# Mutating a minibinder against a DUF2384 domain-containing protein from Rhodocyclales

Target sequence: MTTTTSPLVSKPGSPRAARAKAGTACFMIDSVPISRADPEQRIEILRSGFPADIVTELASSMRWSRDHALAVFRVKRSTAMRKIKTKARLATDESERILSVIDLIEQVQCMVERSGDPSGFDAAAWLAQWLERANPALAGKCPADYLDTNEGIGIVRRLLAQMESGAYA

Starting binder sequence: MSLREKVIEAYKKAVETQDKEEILRAEELYWKFLEENKGELGEERREELIEEQVKILREAKRKGKKMSLYMRLAFPEVNQLA

The predicted pose of the binder on its target:
Amino acid sequence: MTTTTSPLVSKPGSPRAARAKAGTACFMIDSVPISRADPEQRIEILRSGFPADIVTELASSMRWSRDHALAVFRVKRSTAMRKIKTKARLATDESERILSVIDLIEQVQCMVERSGDPSGFDAAAWLAQWLERANPALAGKCPADYLDTNEGIGIVRRLLAQMESGAYA
Amino acid sequence: MSLREKVIEAYKKAVETQDKEEILRAEELYWKFLEENKGELGEERREELIEEQVKILREAKRKGKKMSLYMRLAFPEVNQLA
């Protein structure tokens, strides 16, 4: 983590914060956010794999180092660097983990939009911090520990929904 | 005033006002504290801060205050424990 900027605050005039708030461009397909693409488009992305440089762009949005993002998505550094250089694509399983994180970012963004005042909120940066912190509802484990399975991702989605509703346990 | 004291004072004001600007300022101080006290060496200091915040939140809830989404997102550990 290379920044101390609060994920809830985009400082006026901050280039990183402004790009992050506007910056889901790397997560687009045909000018539509991937999170809102129809199921067939999402399946094709997974079968083809994301372009490998998506790791760099997602890491930037989440204010992660590239190495940290590679660890989260379980992509070997040498493989990732080669694929980025040759404009190759990631494997399906690597792409599924990336798509799941993109979907979580959109879930948080939608929650804040529903609350009535999304201005200045950076969903990717907030999620990045939250994923890595010990969580009392998970007996002190981090939500990031659950991203390796569909069942774990479901748990994380439910936790986020509980935060919006205020209905814990 | 120490960073810990600044975090607690800002948190109290954010709880009292529920104002977006106050919440954002409180969260910035909180993150700065967490970063300065990261790792195992800082774990006790982080836990002690959060315990104090939980006491403040429980008192506010007893008086009928409801926490906005921004408060819940800014201090997720505190809100989950209270």

Every structure and binding outcome described here is a computational prediction, not a measurement.

## K6E

The K6E candidate is set against the starting design, which serves as the reference, and its predicted binding is about the same. Position 6, in binder helix 1, makes no lasting target contact as lysine or glutamate, which probably explains why the charge reversal is tolerated. The mutation is not kept.

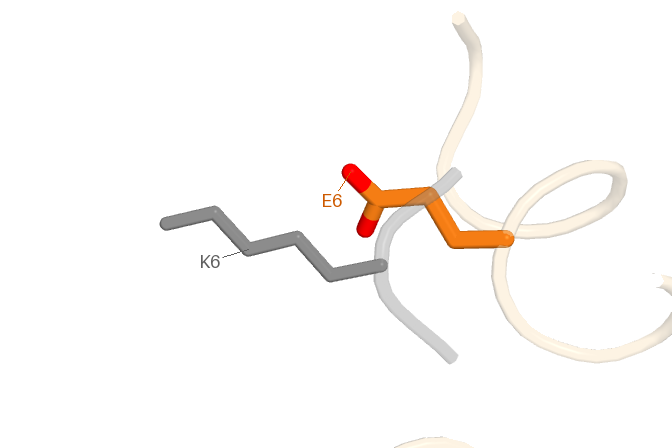
K6E, with the old side chain gray and the new one orange; target residues, blue in close-ups, are too distant to appear. Throughout, dashed lines are the polar contacts of just the one model drawn; only those that persist from model to model count as bonds in the text.

## L24M/Q80I

With L24M/Q80I in place, predicted binding rises. In binder helix 5, Q80 hydrogen-bonds to target N135 and lies against target Y168, whereas I80 rests on target P136, whose ring suits a nonpolar partner. Position 24, in binder helix 2, has no stable contact before or after.

The binder also shifts. Its P76 trades target W130 for P136, its W31 leaves target Q129, and its L73 loses a backbone hydrogen bond to target W126. Neither mutation is tested alone, so neither can take the credit. Both pass into the new reference.

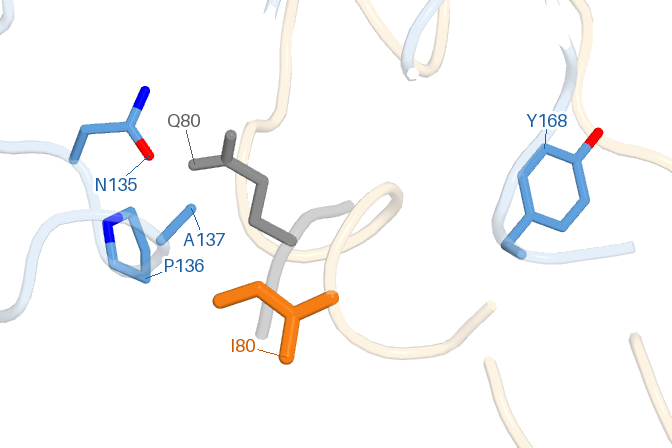
Q80I beside target N135, P136, A137 and Y168.

## E27M

Candidate E27M is predicted to be strongly affinity-enhancing. In binder helix 2, E27 only grazes target R133, and M27 only grazes target W126. The binder settles differently, however: its W31 moves from target R133 to W126 and Q129, its L34 meets R133, and its P76 leaves target P136.

A flexible nonpolar side chain may suit the surroundings of W126 better than a carboxylate does. Its own contact is so light that the gain may owe more to the repositioning. The reference now carries L24M/E27M/Q80I.

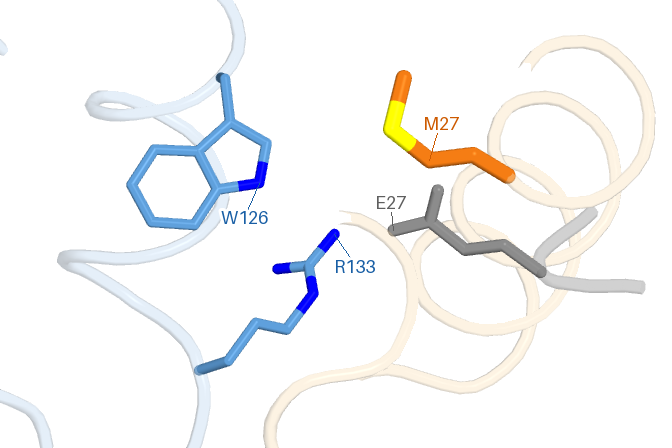
E27M with target W126 and R133.

## Y70F

Owing to Y70F, the modelled complex weakens. In binder helix 4, Y70 sits against target V112 and F121 and hydrogen-bonds to the backbone of target D117. Phenylalanine keeps the nonpolar contacts but lacks the hydroxyl for that bond, and binder L69 also parts from V112. The hydroxyl thus appears to help position this stretch of helix. Y70 stays.

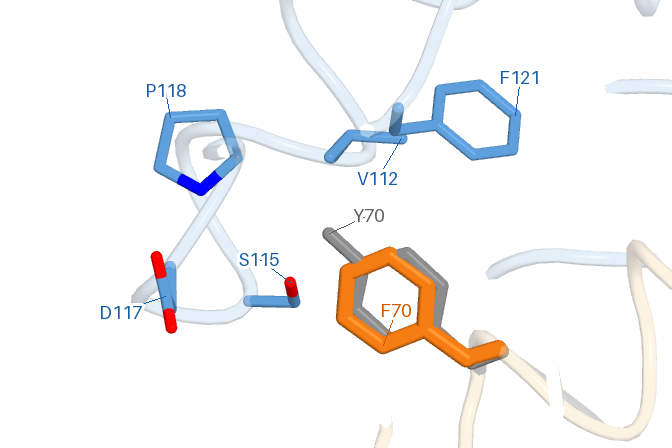
Y70F among target V112, S115, D117, P118 and F121.

## E44R

When the E44R candidate is compared with the reference, its computed binding is essentially indistinguishable. Neither side chain at this site in binder helix 3 holds a contact with the target, so the sign of its charge seems to matter little. The reference is unchanged.

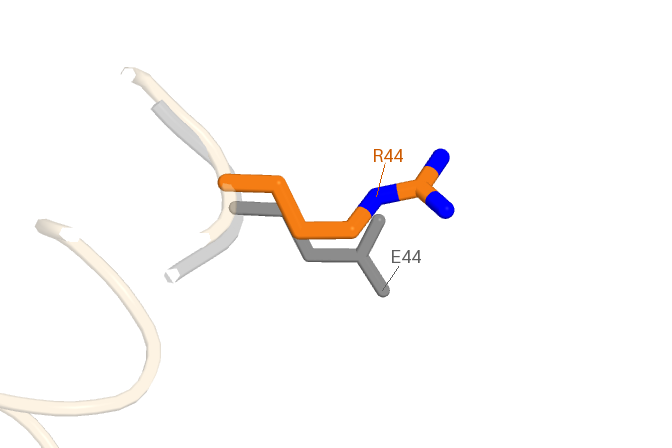
E44R, with no target residue near enough to draw.

## W31E

With W31E in place, predicted binding stays about level. In binder helix 2, W31 leans on target W126 and Q129, while glutamate retains only Q129. The contact between the tryptophans looks substantial but is apparently dispensable: a residue can sit in an interface without carrying it. The reference keeps W31.

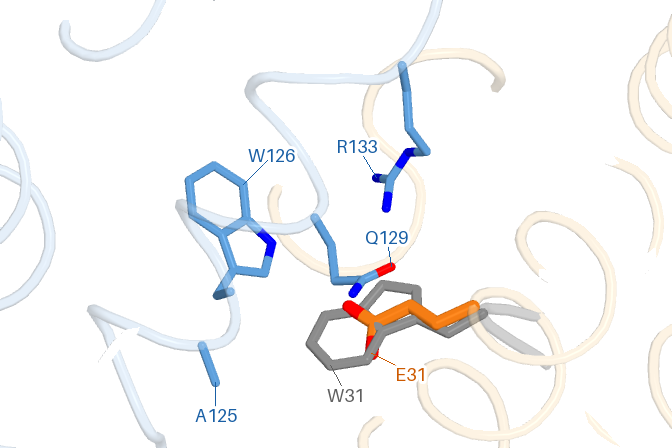
W31E near target A125, W126, Q129 and R133.

## Y70W

Candidate Y70W is predicted to be sharply affinity-lowering. Like tyrosine, the indole touches target V112 and F121, but it presses against target D117 without making the hydrogen bond to its backbone. Binder L69 again loses V112. The larger ring probably cannot place its donor where the hydroxyl sits, and it may crowd its neighbour. The mutation is dropped.

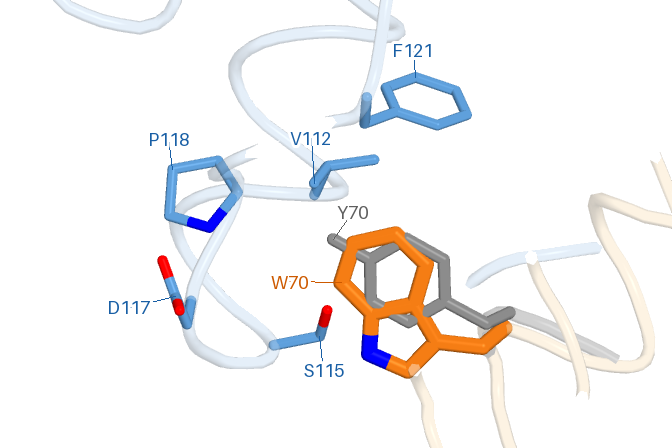
Y70W among target V112, S115, D117, P118 and F121.

## L69F

As a result of L69F, the complex is expected to weaken. In binder helix 4, L69 fits against target M111, V112 and E164. Phenylalanine keeps these partners and adds target S115, but binder Y70 loses its contact with target F121. The extra bulk seems to gain surface at the expense of the adjacent tyrosine, and the reference retains L69.

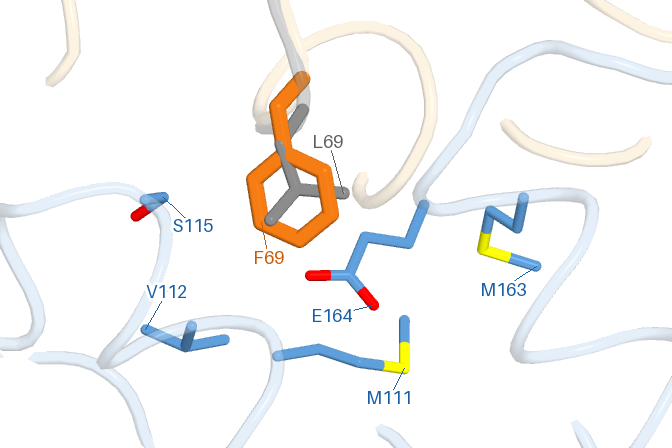
L69F with target M111, V112, S115, M163 and E164.

## K20R/W31I

The K20R/W31I candidate is set against the reference, and its predicted binding is far inferior. In the reference, K20 of binder helix 2 lies along target D117 and forms a salt bridge with it. It also hydrogen-bonds to target S119 and to the backbone of both these loop residues. Binder W31 meets target W126 and Q129.

The candidate cannot be placed reliably on the target, so its contacts are unknown. The tolerance of W31E casts suspicion on arginine, whose broad guanidinium may not fit the lysine's bonding network, but isoleucine could also be responsible. Neither is kept.

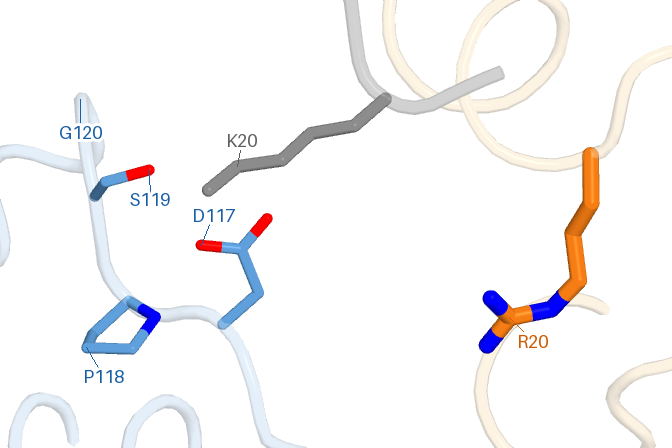
K20R, overlaid on the reference pose, with target D117, P118, S119 and G120.

## L73T/L81N

With L73T/L81N in place, predicted binding falls steeply. In the reference, L73 of binder helix 4 nestles among target F121, W126 and M163, with a backbone hydrogen bond to W126, and L81 of binder helix 5 covers target P136.

No trustworthy bound arrangement emerges for the candidate. Both mutations put more polar side chains against nonpolar surfaces, a plausible cause of the loss, although their shares cannot be separated. Both leucines remain.

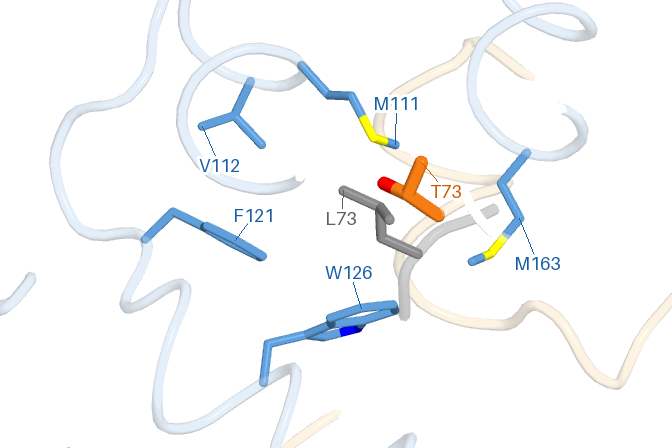
L73T, overlaid on the reference pose, with target M111, V112, F121, W126 and M163.

## L69W

Candidate L69W is computed to be strongly affinity-lowering. Tryptophan keeps the leucine's contacts with target M111, V112 and E164 and reaches S115 as well. Meanwhile binder Y70 loses target V112, and binder R72 loses target G166. The penalty grows from phenylalanine to tryptophan, suggesting a space of limited size in which a large ring displaces its neighbours. The reference stands.

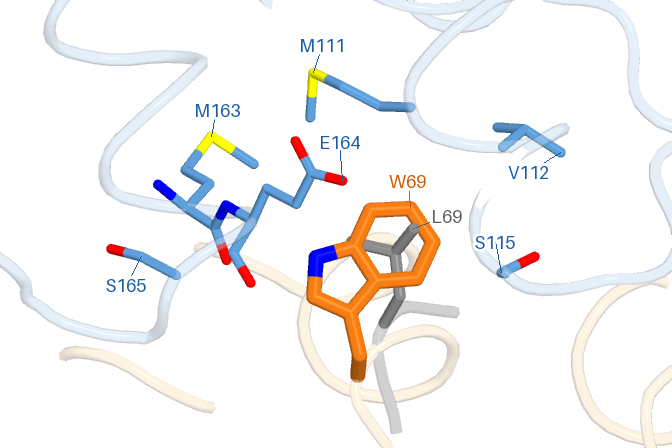
L69W with target M111, V112, S115, M163, E164 and S165.

## E77R/I80A

Owing to E77R/I80A, the modelled complex weakens greatly. In the reference, E77 and I80 of binder helix 5 both rest against target P136. The candidate's position is too uncertain to assign contacts. Alanine removes most of the isoleucine's nonpolar surface, and arginine may be repelled by target R133, the salt-bridge partner of E77 in the starting design. Either or both could matter, and neither is carried forward.

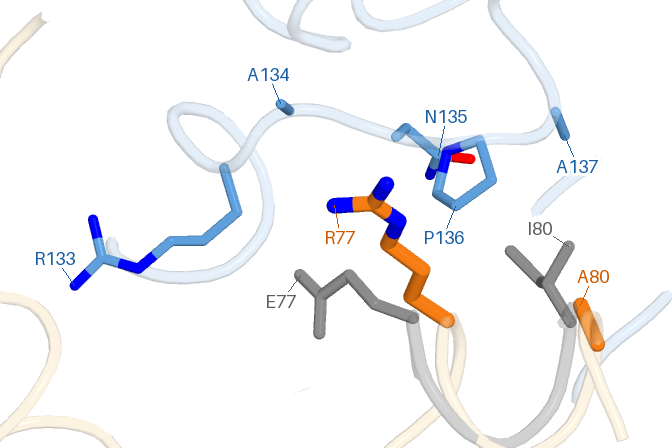
E77R/I80A, overlaid on the reference pose, with target R133, A134, N135, P136 and A137.

## K20N

When the K20N candidate is compared with the reference, its predicted binding is inferior. The lysine's network with target D117 and S119 shrinks to hydrogen bonding with D117 alone. Asparagine is neutral and shorter, so the loss probably reflects both the missing salt bridge and the reduced reach into the loop. K20 is retained.

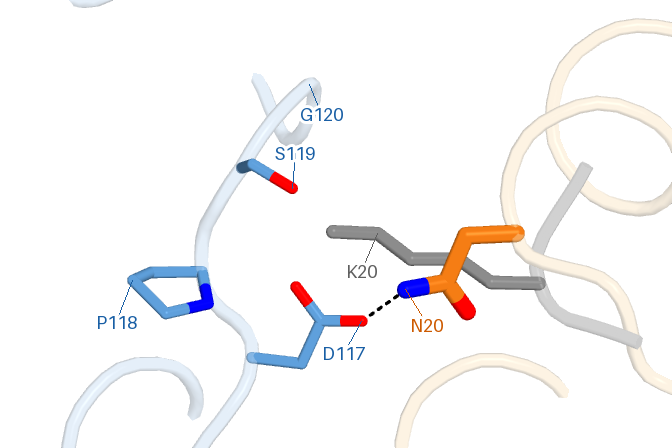
K20N beside target D117, P118, S119 and G120.

## Y70S

With Y70S in place, computed binding drops sharply. Serine still touches target F121 and hydrogen-bonds to target D117 through its own side chain and backbone. It lacks the tyrosine's contact with target V112 and its bond to the D117 backbone, and binder K20 loses its hold on that backbone too. A hydroxyl alone seems insufficient without the ring that positions it. The reference keeps Y70.

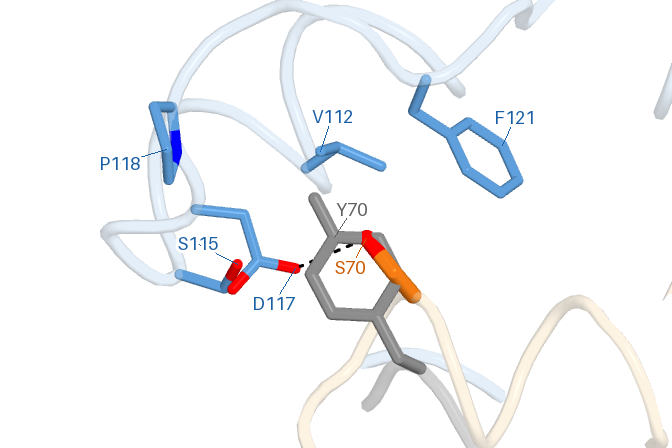
Y70S among target V112, S115, D117, P118 and F121.

## Y11H/E44R

Candidate Y11H/E44R is predicted to be roughly affinity-preserving. Positions 11 and 44, in binder helices 1 and 3, form no persistent target contacts in either design, and the outcome agrees with that of E44R alone. Neither mutation is adopted.

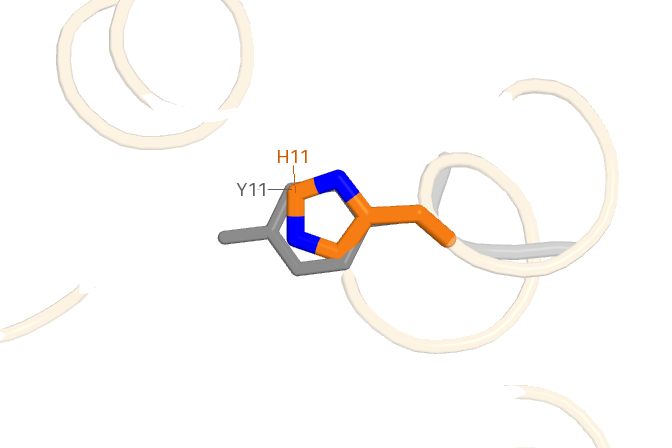
Y11H, with no target residue close enough to show.

## E35Y

As a result of E35Y, the complex is expected to weaken severely. Position 35, in binder helix 2, has no lasting target contact as glutamate or tyrosine. Yet in binder helix 5, P76 loses target W130 and L81 loses target P136. The contacts do not explain how the mutation causes these losses. E35 stays.

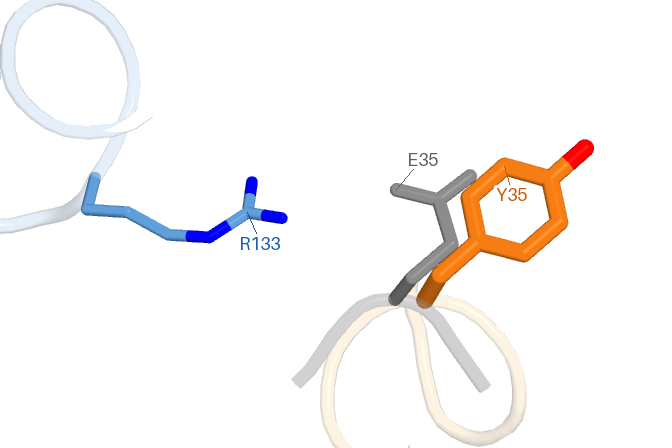
E35Y with target R133.

## The final design and what the target favors

The best design is L24M/E27M/Q80I. It is predicted to bind far better than the start, and its interface is modelled with confidence.

Final binder sequence: MSLREKVIEAYKKAVETQDKEEIMRAMELYWKFLEENKGELGEERREELIEEQVKILREAKRKGKKMSLYMRLAFPEVNILA

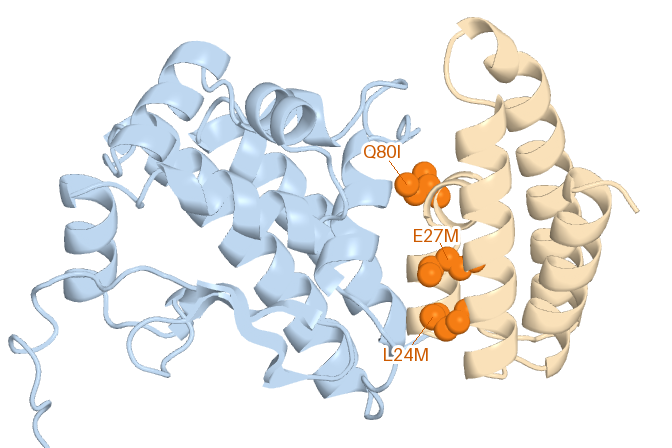
The final complex, with the target pale blue, the binder pale orange and the side chains that differ from the start as orange spheres.

The predictions favor a closely fitted nonpolar centre on binder helix 4, facing target M111, V112, F121, W126 and M163. Leucine is preferred to aromatic rings at position 69. Tyrosine is preferred at 70, where it alone among the residues tried combines ring packing with a hydrogen bond to the target D117 backbone. Lysine at binder position 20 grips the same loop with a long, positively charged side chain.

Around this centre, the predictions favor methionine over glutamate at binder position 27, near target W126. They also support binder L73 in the centre and binder I80 and L81 against target P136, though that evidence comes from paired mutations.

Binder positions 6, 11 and 44 tolerate the changes tried, and 31 accepts glutamate. The changes to avoid are added bulk at 69, replacement of Y70 or K20, tyrosine at 35, and the pairs K20R/W31I, L73T/L81N and E77R/I80A.